# A nanobody against the strands of a MaoC-like domain

A protein surface built from β-strands poses a mixed chemical problem. On this bacterial MaoC-like domain-containing protein, arginine, lysine and glutamate lay among hydrophobic side chains, so a binder had to accommodate charged groups while covering the nonpolar surface between them. The binder was a nanobody, changed stepwise from the running best design. All structures and binding effects were computed rather than measured.

Target sequence: MTAETLAVGSQLPEHRFGPIDAAAVRCYAEASGDANPIHVDAGAAKAIGLDGPIVQGMLLMGLVDSALAAWLPQARCDKLSSRFALPVAVGSPVTVAARVVRLDSPEGRRRVTLRIFVRDGADKVVALAEAVLTG

Starting nanobody: QVQLVESGGGLVQAGGSLRLSCAASGSSPIILERGWYRQAPGKQRELVATISMIGATDYADSVKGRFTISRDNAKNTVYLQMNSLKPEDTAVYYCRHEVLEGSYEYDYWGQGTQVTVSS

Folding the sequences together gives this model.
């Protein structure tokens, strides 16, 4: 898929990511250095009002980045911003989908702005992102 | 549910300035885009300026260099600074918010504020 085939309003194919289990969350914690216990310790999560451990927000952004690379492999991501709407329980699958909200060609280079939705297994929006890609 | 209230319109001489404000109230966890649109008598509503979730701005060609959209997220307010006003800028100006409520996208519009630029 290239930026040349997209129009404002175009939907990009969903990317499904299987259940993000405790092993994946621990692996991410080790790799990132994120020591926050709410991701790996049920007691710590419950102490702040959660039902159990939750997936790291930056793990979800890694999945968004993977989807961007799959959708537009030749484009450079110039900006990526996100907002987290709901916690994602460890063990939940997620899907990443996007819609084109802007297209222009500043200085002759194709620029695409995507609005990205991350949904959990119950189809609830858990995160939003906006990405600006050139190429 | 979101309610939008515009203010700052009025009558101004050509070459003058006005600043429009659009305050949002009610519940809206995530605002996806905010913008200003205008409608002159006998014409279709047209885009004036937008500001995205990440702060990226876009302007109609007719207002570039004269108008500036900005936001104050703490006050849930979006602004339109209009400089070097021309009679052709005369219109009702509408604030628009595109928001996510739950899992659904919604558009909200203000009631509009009149801007009249006399020659």
């Amino acid at each position: 898929m290239t930026a040349e085939t997209l129009a404002v309003g175009s939907q990009l194919p969903e990317h499904r990511f299987g259940p993000i289990d405790a092993a994946a969350v621990r692996c991410y914690a080790e790799a990132s250095g994120d020591a926050n216990p709410i991701h790996v310790d049920a007691g710590a999560a419950k102490a702040i009002g959660l039902d159990g451990p939750i997936v790291q927000g930056m793990l979800l952004m890694g999945l968004v980045d993977s989807a961007l690379a799959a959708w537009l492999p030749q484009a450079r991501c110039d900006k990526l911003s996100s907002r987290f709407a709901l916690p994602v329980a460890v063990g939940s699958p997620v899907t990443v989908a996007a819609r084109v909200v802007r297209l222009d060609s500043p200085e002759g280079r194709r620029r695409v702005t995507l609005r990205i939705f991350v949904r959990d297994g119950a189809d609830k929006v858990v995160a939003l992102a906006e990405a600006v890609l050139t190429g | 549910q979101v309610q939008l209230v515009e203010s700052g319109g009025g009558l101004v001489q050509a070459g003058g300035s006005l600043r429009l404000s659009c305050a949002a109230s009610g519940s809206s966890p995530i605002i996806l885009e905010r913008g200003w649109y205008r409608q002159a008598p006998g014409k279709q509503r047209e885009l004036v300026a937008t500001i995205s979730m990440i702060g990226a701005t876009d302007y109609a060609d007719s207002v570039k260099g004269r108008f500036t959209i900005s936001r104050d997220n703490a006050k849930n307010t979006v602004y339109l600074q209009m400089n070097s006003l021309k009679p052709e800028d005369t219109a009702v100006y509408y604030c628009r918010h595109e928001v996510l409520e739950g899992s659904y996208e919604y558009d909200y519009w203000g009631q509009g504020t009149q801007v009249t630029v006399s020659s």

Numbering is sequential along each chain and follows no antibody scheme. Every change was made in the nanobody, mostly in its binding loops, CDR1 to CDR3.

## CDR1 and the Leu128 surface

The first design changed CDR1 with I30L, where isoleucine had rested against target Leu128. For binding, the change was predicted to be harmful. No reliable pose emerged, and since the two residues are isomers, side-chain shape probably mattered.

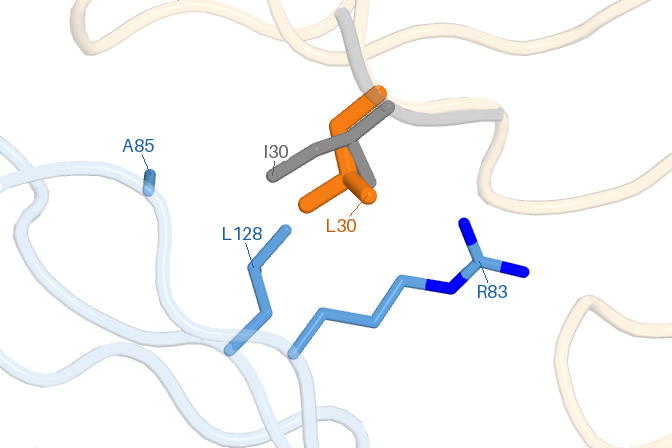
I30L laid onto the earlier pose near target Arg83, Ala85 and Leu128, with the old side chain gray, the new one orange and target residues blue. In every panel, a dashed line is a polar contact in that particular model; some don't hold up in repeat predictions, and the text doesn't count them.

The next design paired I30L with L100V in CDR3, whose leucine had touched target Val125. This variant was predicted to bind less strongly than the running best. Its placement was uncertain, and because I30L was unfavorable alone, the effect of L100V could not be judged.

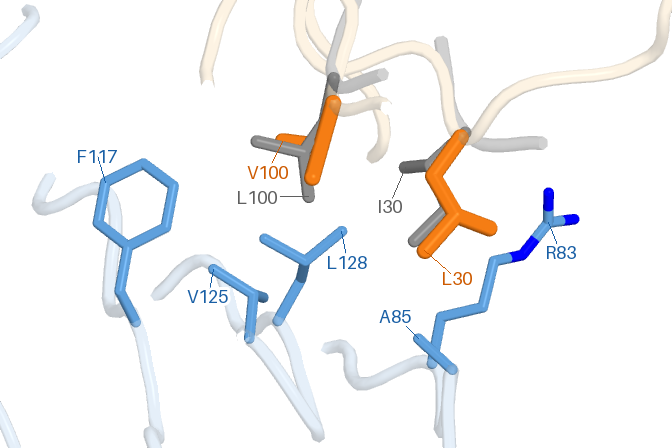
I30L and L100V near target Arg83, Ala85, Val125 and Leu128.

L32V shortened a CDR1 leucine that had lain against target Arg115 and Leu128. It was a predicted loss for binding. The complex was poorly defined, perhaps because valine could not reach across both side chains.

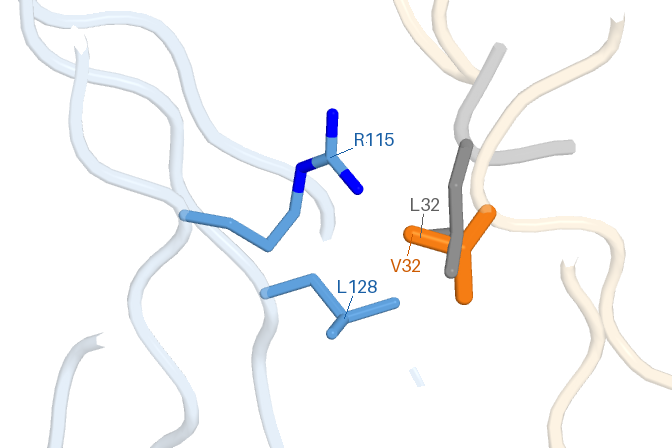
L32V near target Arg115 and Leu128.

## The charged residues of the strands

E33K in CDR1 came with I54H in CDR2. The glutamate had only grazed target Arg115, while the isoleucine had contacted target Lys79, Ser81 and Glu130. On prediction, this variant may well bind less tightly than the running best. It found no dependable pose. Lysine could have been repelled by nearby arginines, or the histidine ring could have fitted poorly, but the two were not separated.

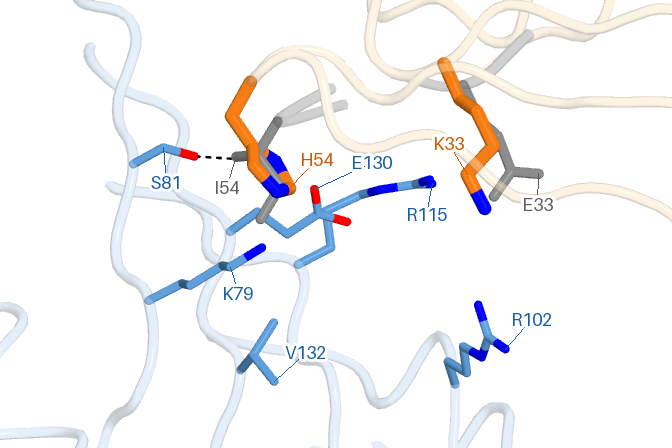
E33K and I54H near target Lys79, Ser81, Arg102, Arg115 and Glu130.

E105D shortened a CDR3 glutamate that had formed salt bridges with target Arg99 and Arg115 and touched Phe117. The change disfavored binding in the model, and the pose became uncertain. Aspartate kept the charge but presumably lacked the reach to serve both arginines.

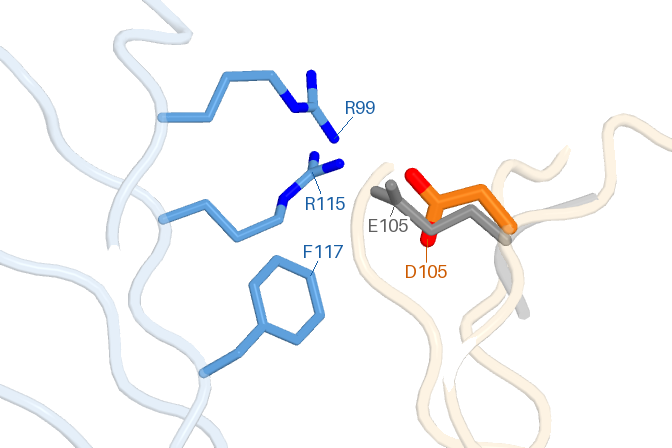
E105D laid onto the earlier pose near target Arg99, Arg115 and Phe117.

S52R replaced a CDR2 serine that had hydrogen-bonded to target Glu130. Its predicted effect on binding was harmful, and no clear complex resulted. Although arginine complements glutamate in charge, it was probably too large for this position.

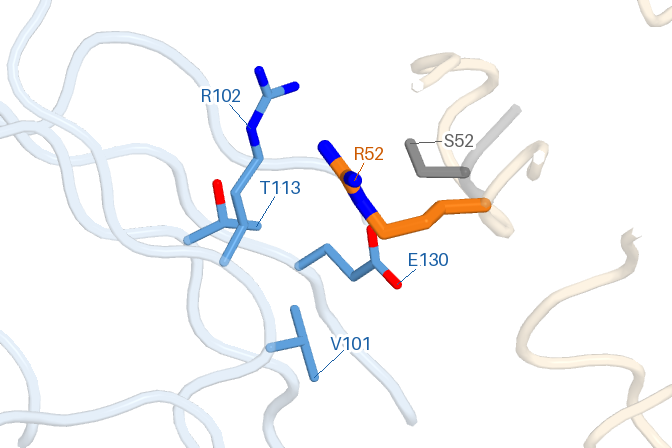
S52R near target Arg102, Thr113 and Glu130.

## CDR3 and the Val125 loop

S103Y altered a CDR3 serine that had touched target Val125 and hydrogen-bonded to its backbone. The variant was expected to bind less strongly than the running best. It could not be placed reliably, which suggested that a hydroxyl on a bulky ring was no substitute for one close to the main chain.

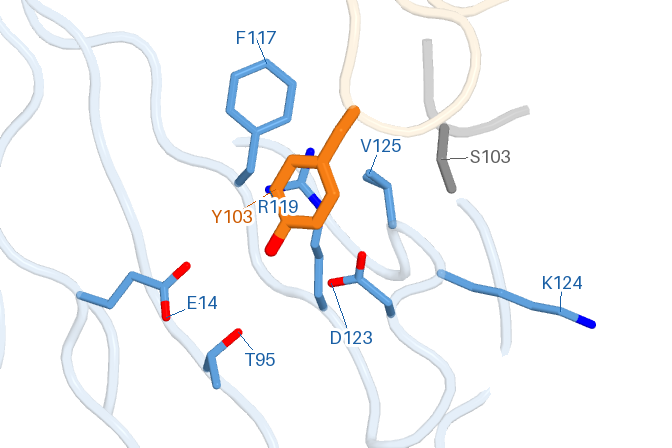
S103Y laid onto the earlier pose near target Asp123, Lys124 and Val125.

S103F, at the same Val125 contact, was combined with T50S in CDR2, where threonine had made no lasting target contact. The pair was a computed loss for binding, again with an unresolved pose. Phenylalanine's side chain cannot donate a hydrogen bond, although this design alone could not assign the loss to either change.

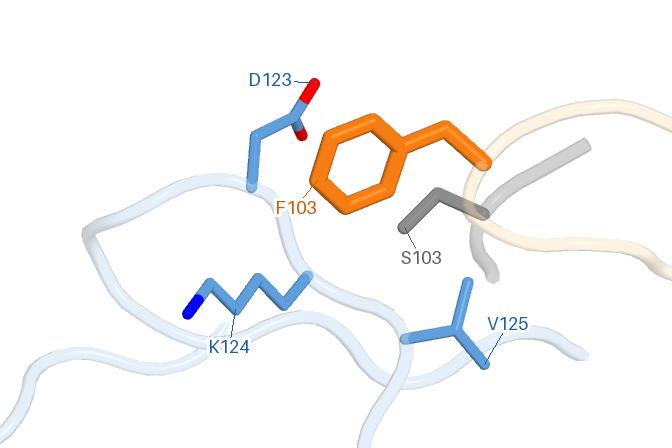
S103F near target Asp123, Lys124 and Val125.

## CDR2 beside Lys79 and Glu130

I54A trimmed the isoleucine that had lain against target Lys79, Ser81 and Glu130. Taken alone, this variant may well bind more tightly, according to the prediction, and it became the running best. Ala54 still touched Glu130, and backbone hydrogen bonds now linked it to target Lys79 and Glu130. Removing bulk apparently let the main chain approach these polar partners.

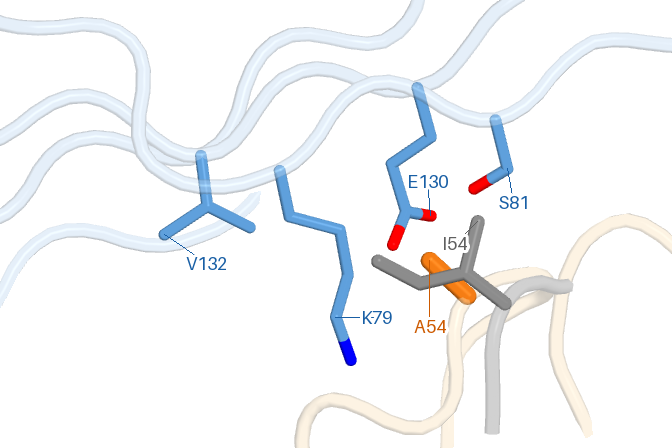
I54A near target Lys79, Ser81 and Glu130.

A56N replaced a CDR2 alanine that had only brushed target Arg102 and Glu130. It had an essentially neutral influence on predicted binding and was not kept. Asn56 hydrogen-bonded to target Lys79 and Glu130, and binder Asp58 gained a salt bridge with target Arg102. These bonds may merely have repaid the cost of displacing water from polar groups.

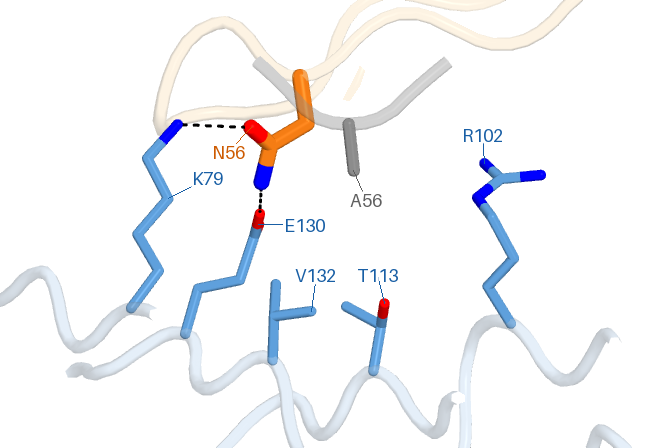
A56N near target Lys79, Arg102 and Glu130.

## Position 103 in CDR3

S103F was then made by itself in the Ala54 design, again replacing the serine bonded to target Val125. For predicted binding, it was severely harmful. No trustworthy pose remained, supporting the inference that an aromatic ring did not suit this backbone contact.

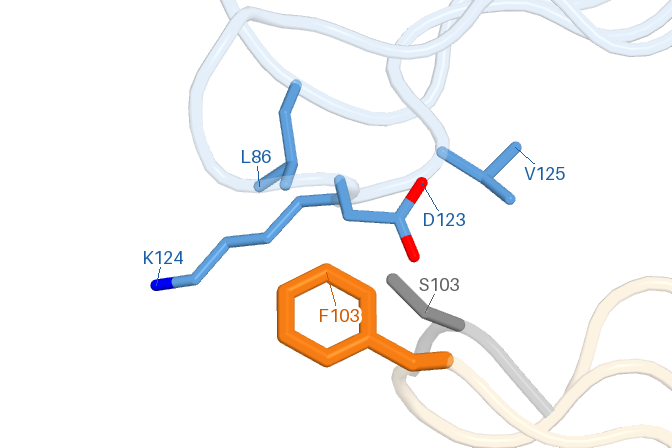
S103F laid onto the earlier pose near target Asp123, Lys124 and Val125.

S103N exchanged the same serine, with its bond to target Val125, for an amide. The variant was predicted to bind more strongly and became the running best. Asn103 kept the Val125 contacts and also hydrogen-bonded to the backbone of target Asp123. Elsewhere, binder Met53 gained contact with target Ser81, while binder Glu105 lost contact with target Phe117. The compact amide seemed able to span the loop's backbone groups without the bulk of a ring.

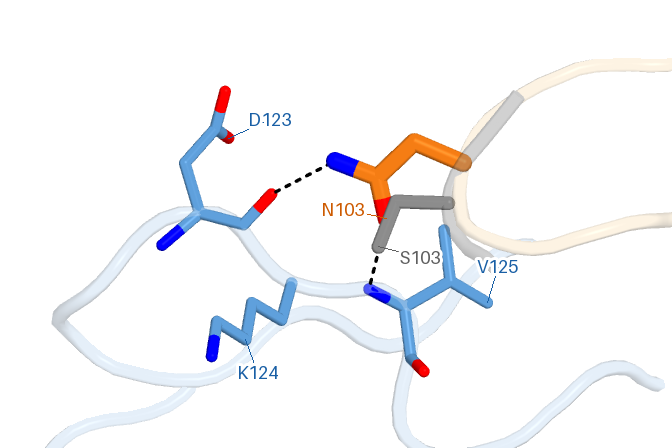
S103N near target Asp123, Lys124 and Val125.

## CDR2 between Arg102 and Glu130

S52G and D58N were made together. The serine had hydrogen-bonded to target Glu130, and the aspartate had scarcely reached target Arg102. The pair was a predicted gain for binding and was carried forward. Gly52 only skimmed Glu130, Asn58 settled against Arg102, and binder Met53 gained a backbone hydrogen bond to target Ser81. The loop may have seated more closely, but neither change could be credited alone.

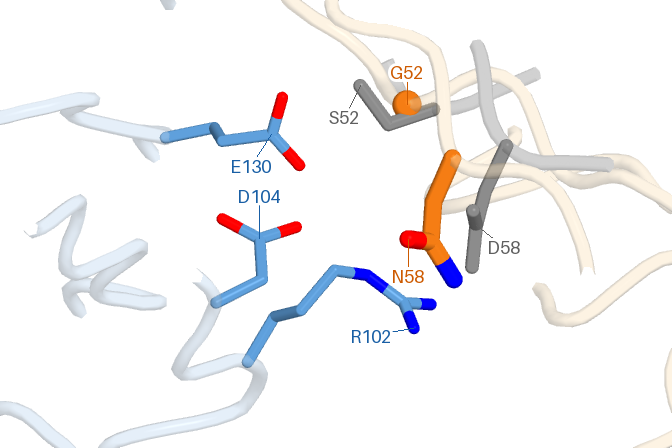
S52G and D58N near target Arg102 and Glu130.

A54Q enlarged the alanine that had touched target Lys79 and Glu130 and held the latter through a backbone hydrogen bond. In the model, this variant may well bind far less tightly than the running best. Its pose was unreliable. Like isoleucine, and possibly histidine, glutamine probably obstructed the close approach that alanine allowed.

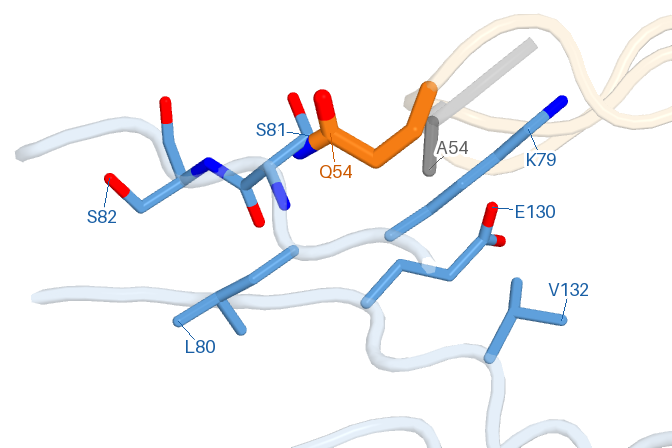
A54Q laid onto the earlier pose near target Lys79, Ser81 and Glu130.

## The rim and center of the interface

S28D in CDR1 and Y106V in CDR3 replaced residues that had no persistent contact with the target. Together they favored predicted binding, and both entered the running best. Neither new residue made steady contact either, so the contacts did not explain the gain.

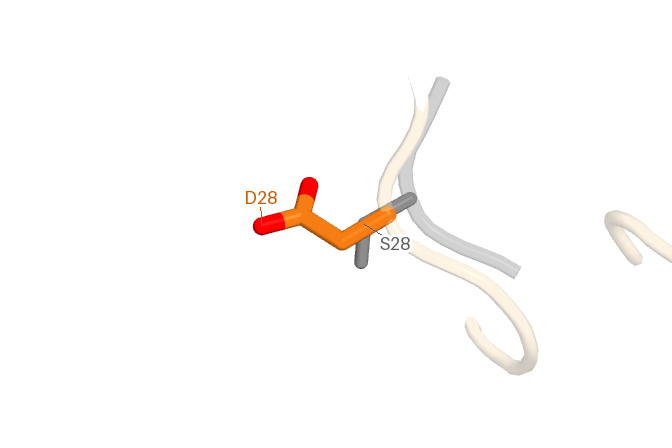
S28D, with no target residue close enough to be drawn.

M53F in CDR2 was paired with G102F in CDR3. The methionine had lain along target Ser81, Ser82, Arg83, Ala129 and Glu130, with backbone hydrogen bonds to Ser81 and Glu130, while the glycine had just grazed target Val125. For binding, the pair was computed to be very harmful.

Phe53 kept the packing and added target Leu128 but lost those hydrogen bonds, and Phe102 found no steady partner. Binder Leu32 gained contact with target Phe117, yet binder Ala54 let go of target Glu130, and binder Thr50 lost a hydrogen bond to target Arg102. Added bulk may have displaced CDR2, though neither ring was tested alone.

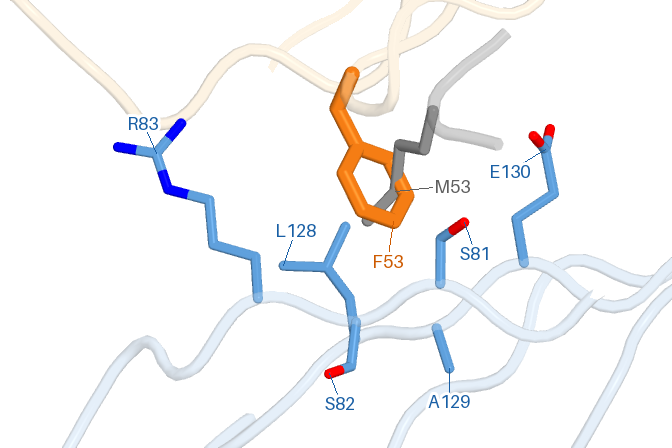
M53F near target Ser81, Ser82, Arg83, Leu128, Ala129 and Glu130.

L32D put a carboxylate in place of the leucine lying against target Arg115 and Leu128. The variant was predicted to bind far less strongly than the running best, and it had no well-defined pose. Despite the nearby arginine, this position apparently needed leucine's nonpolar reach, which both aspartate and valine lacked.

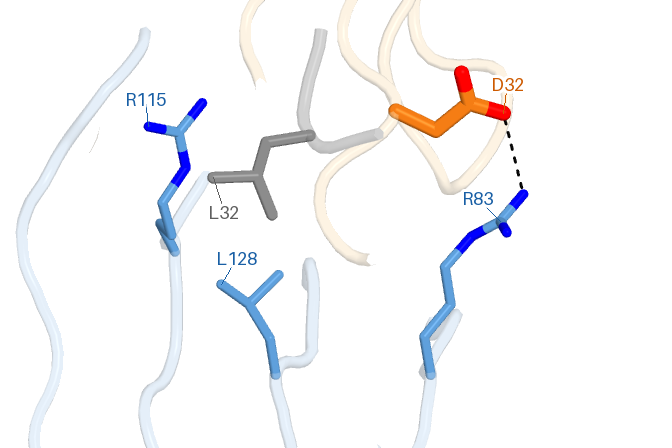
L32D near target Arg83, Arg115 and Leu128.

## What the site asks of a binder

The best design overall carried S28D, S52G, I54A, D58N, S103N and Y106V. It was predicted to bind far better than the starting nanobody, with a confidently modelled interface.

Final nanobody: QVQLVESGGGLVQAGGSLRLSCAASGSDPIILERGWYRQAPGKQRELVATIGMAGATNYADSVKGRFTISRDNAKNTVYLQMNSLKPEDTAVYYCRHEVLEGNYEVDYWGQGTQVTVSS

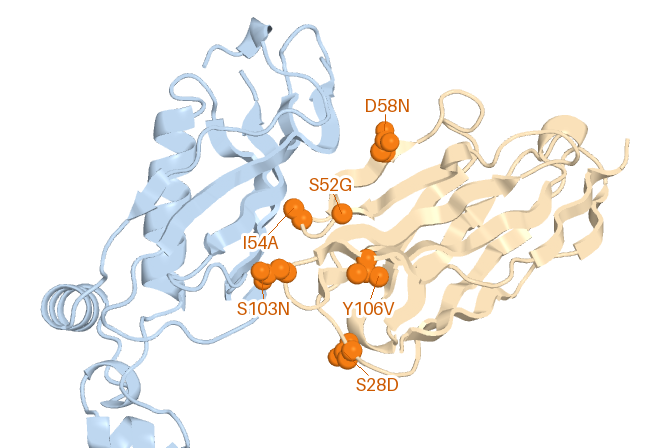
The whole final complex, with the target pale blue, the binder pale orange and the side chains that differ from the start as orange spheres.

The predictions favored nonpolar side chains of the right shape in CDR1: Ile30, which finally lay against target Arg83 and Ala85, and Leu32 across target Arg115 and Leu128. In CDR2, they favored a close backbone approach, with Met53 bonded to target Ser81 and Glu130 and a small Ala54 beside target Lys79 and Glu130. Gly52 and Asn58 were supported only as a pair.

Acidic and polar binder residues met the target's arginines. Glu105 bridged Arg99 and Arg115, Glu98 paired with Arg115, and Glu33, Thr50 and Asn58 surrounded Arg102. At the target's loop, the predictions favored a compact amide, Asn103, bonded to the backbone of Asp123 and Val125, with binder Leu100 covering target Val125 and Leu128.

They argued against bulk at binder positions 52 and 54, aromatic rings at 103, a shorter acid at 105, and a shorter or charged residue at 32. Extra polar contacts were not enough by themselves, and fit to the target's surface appeared to matter as much as complementary charge.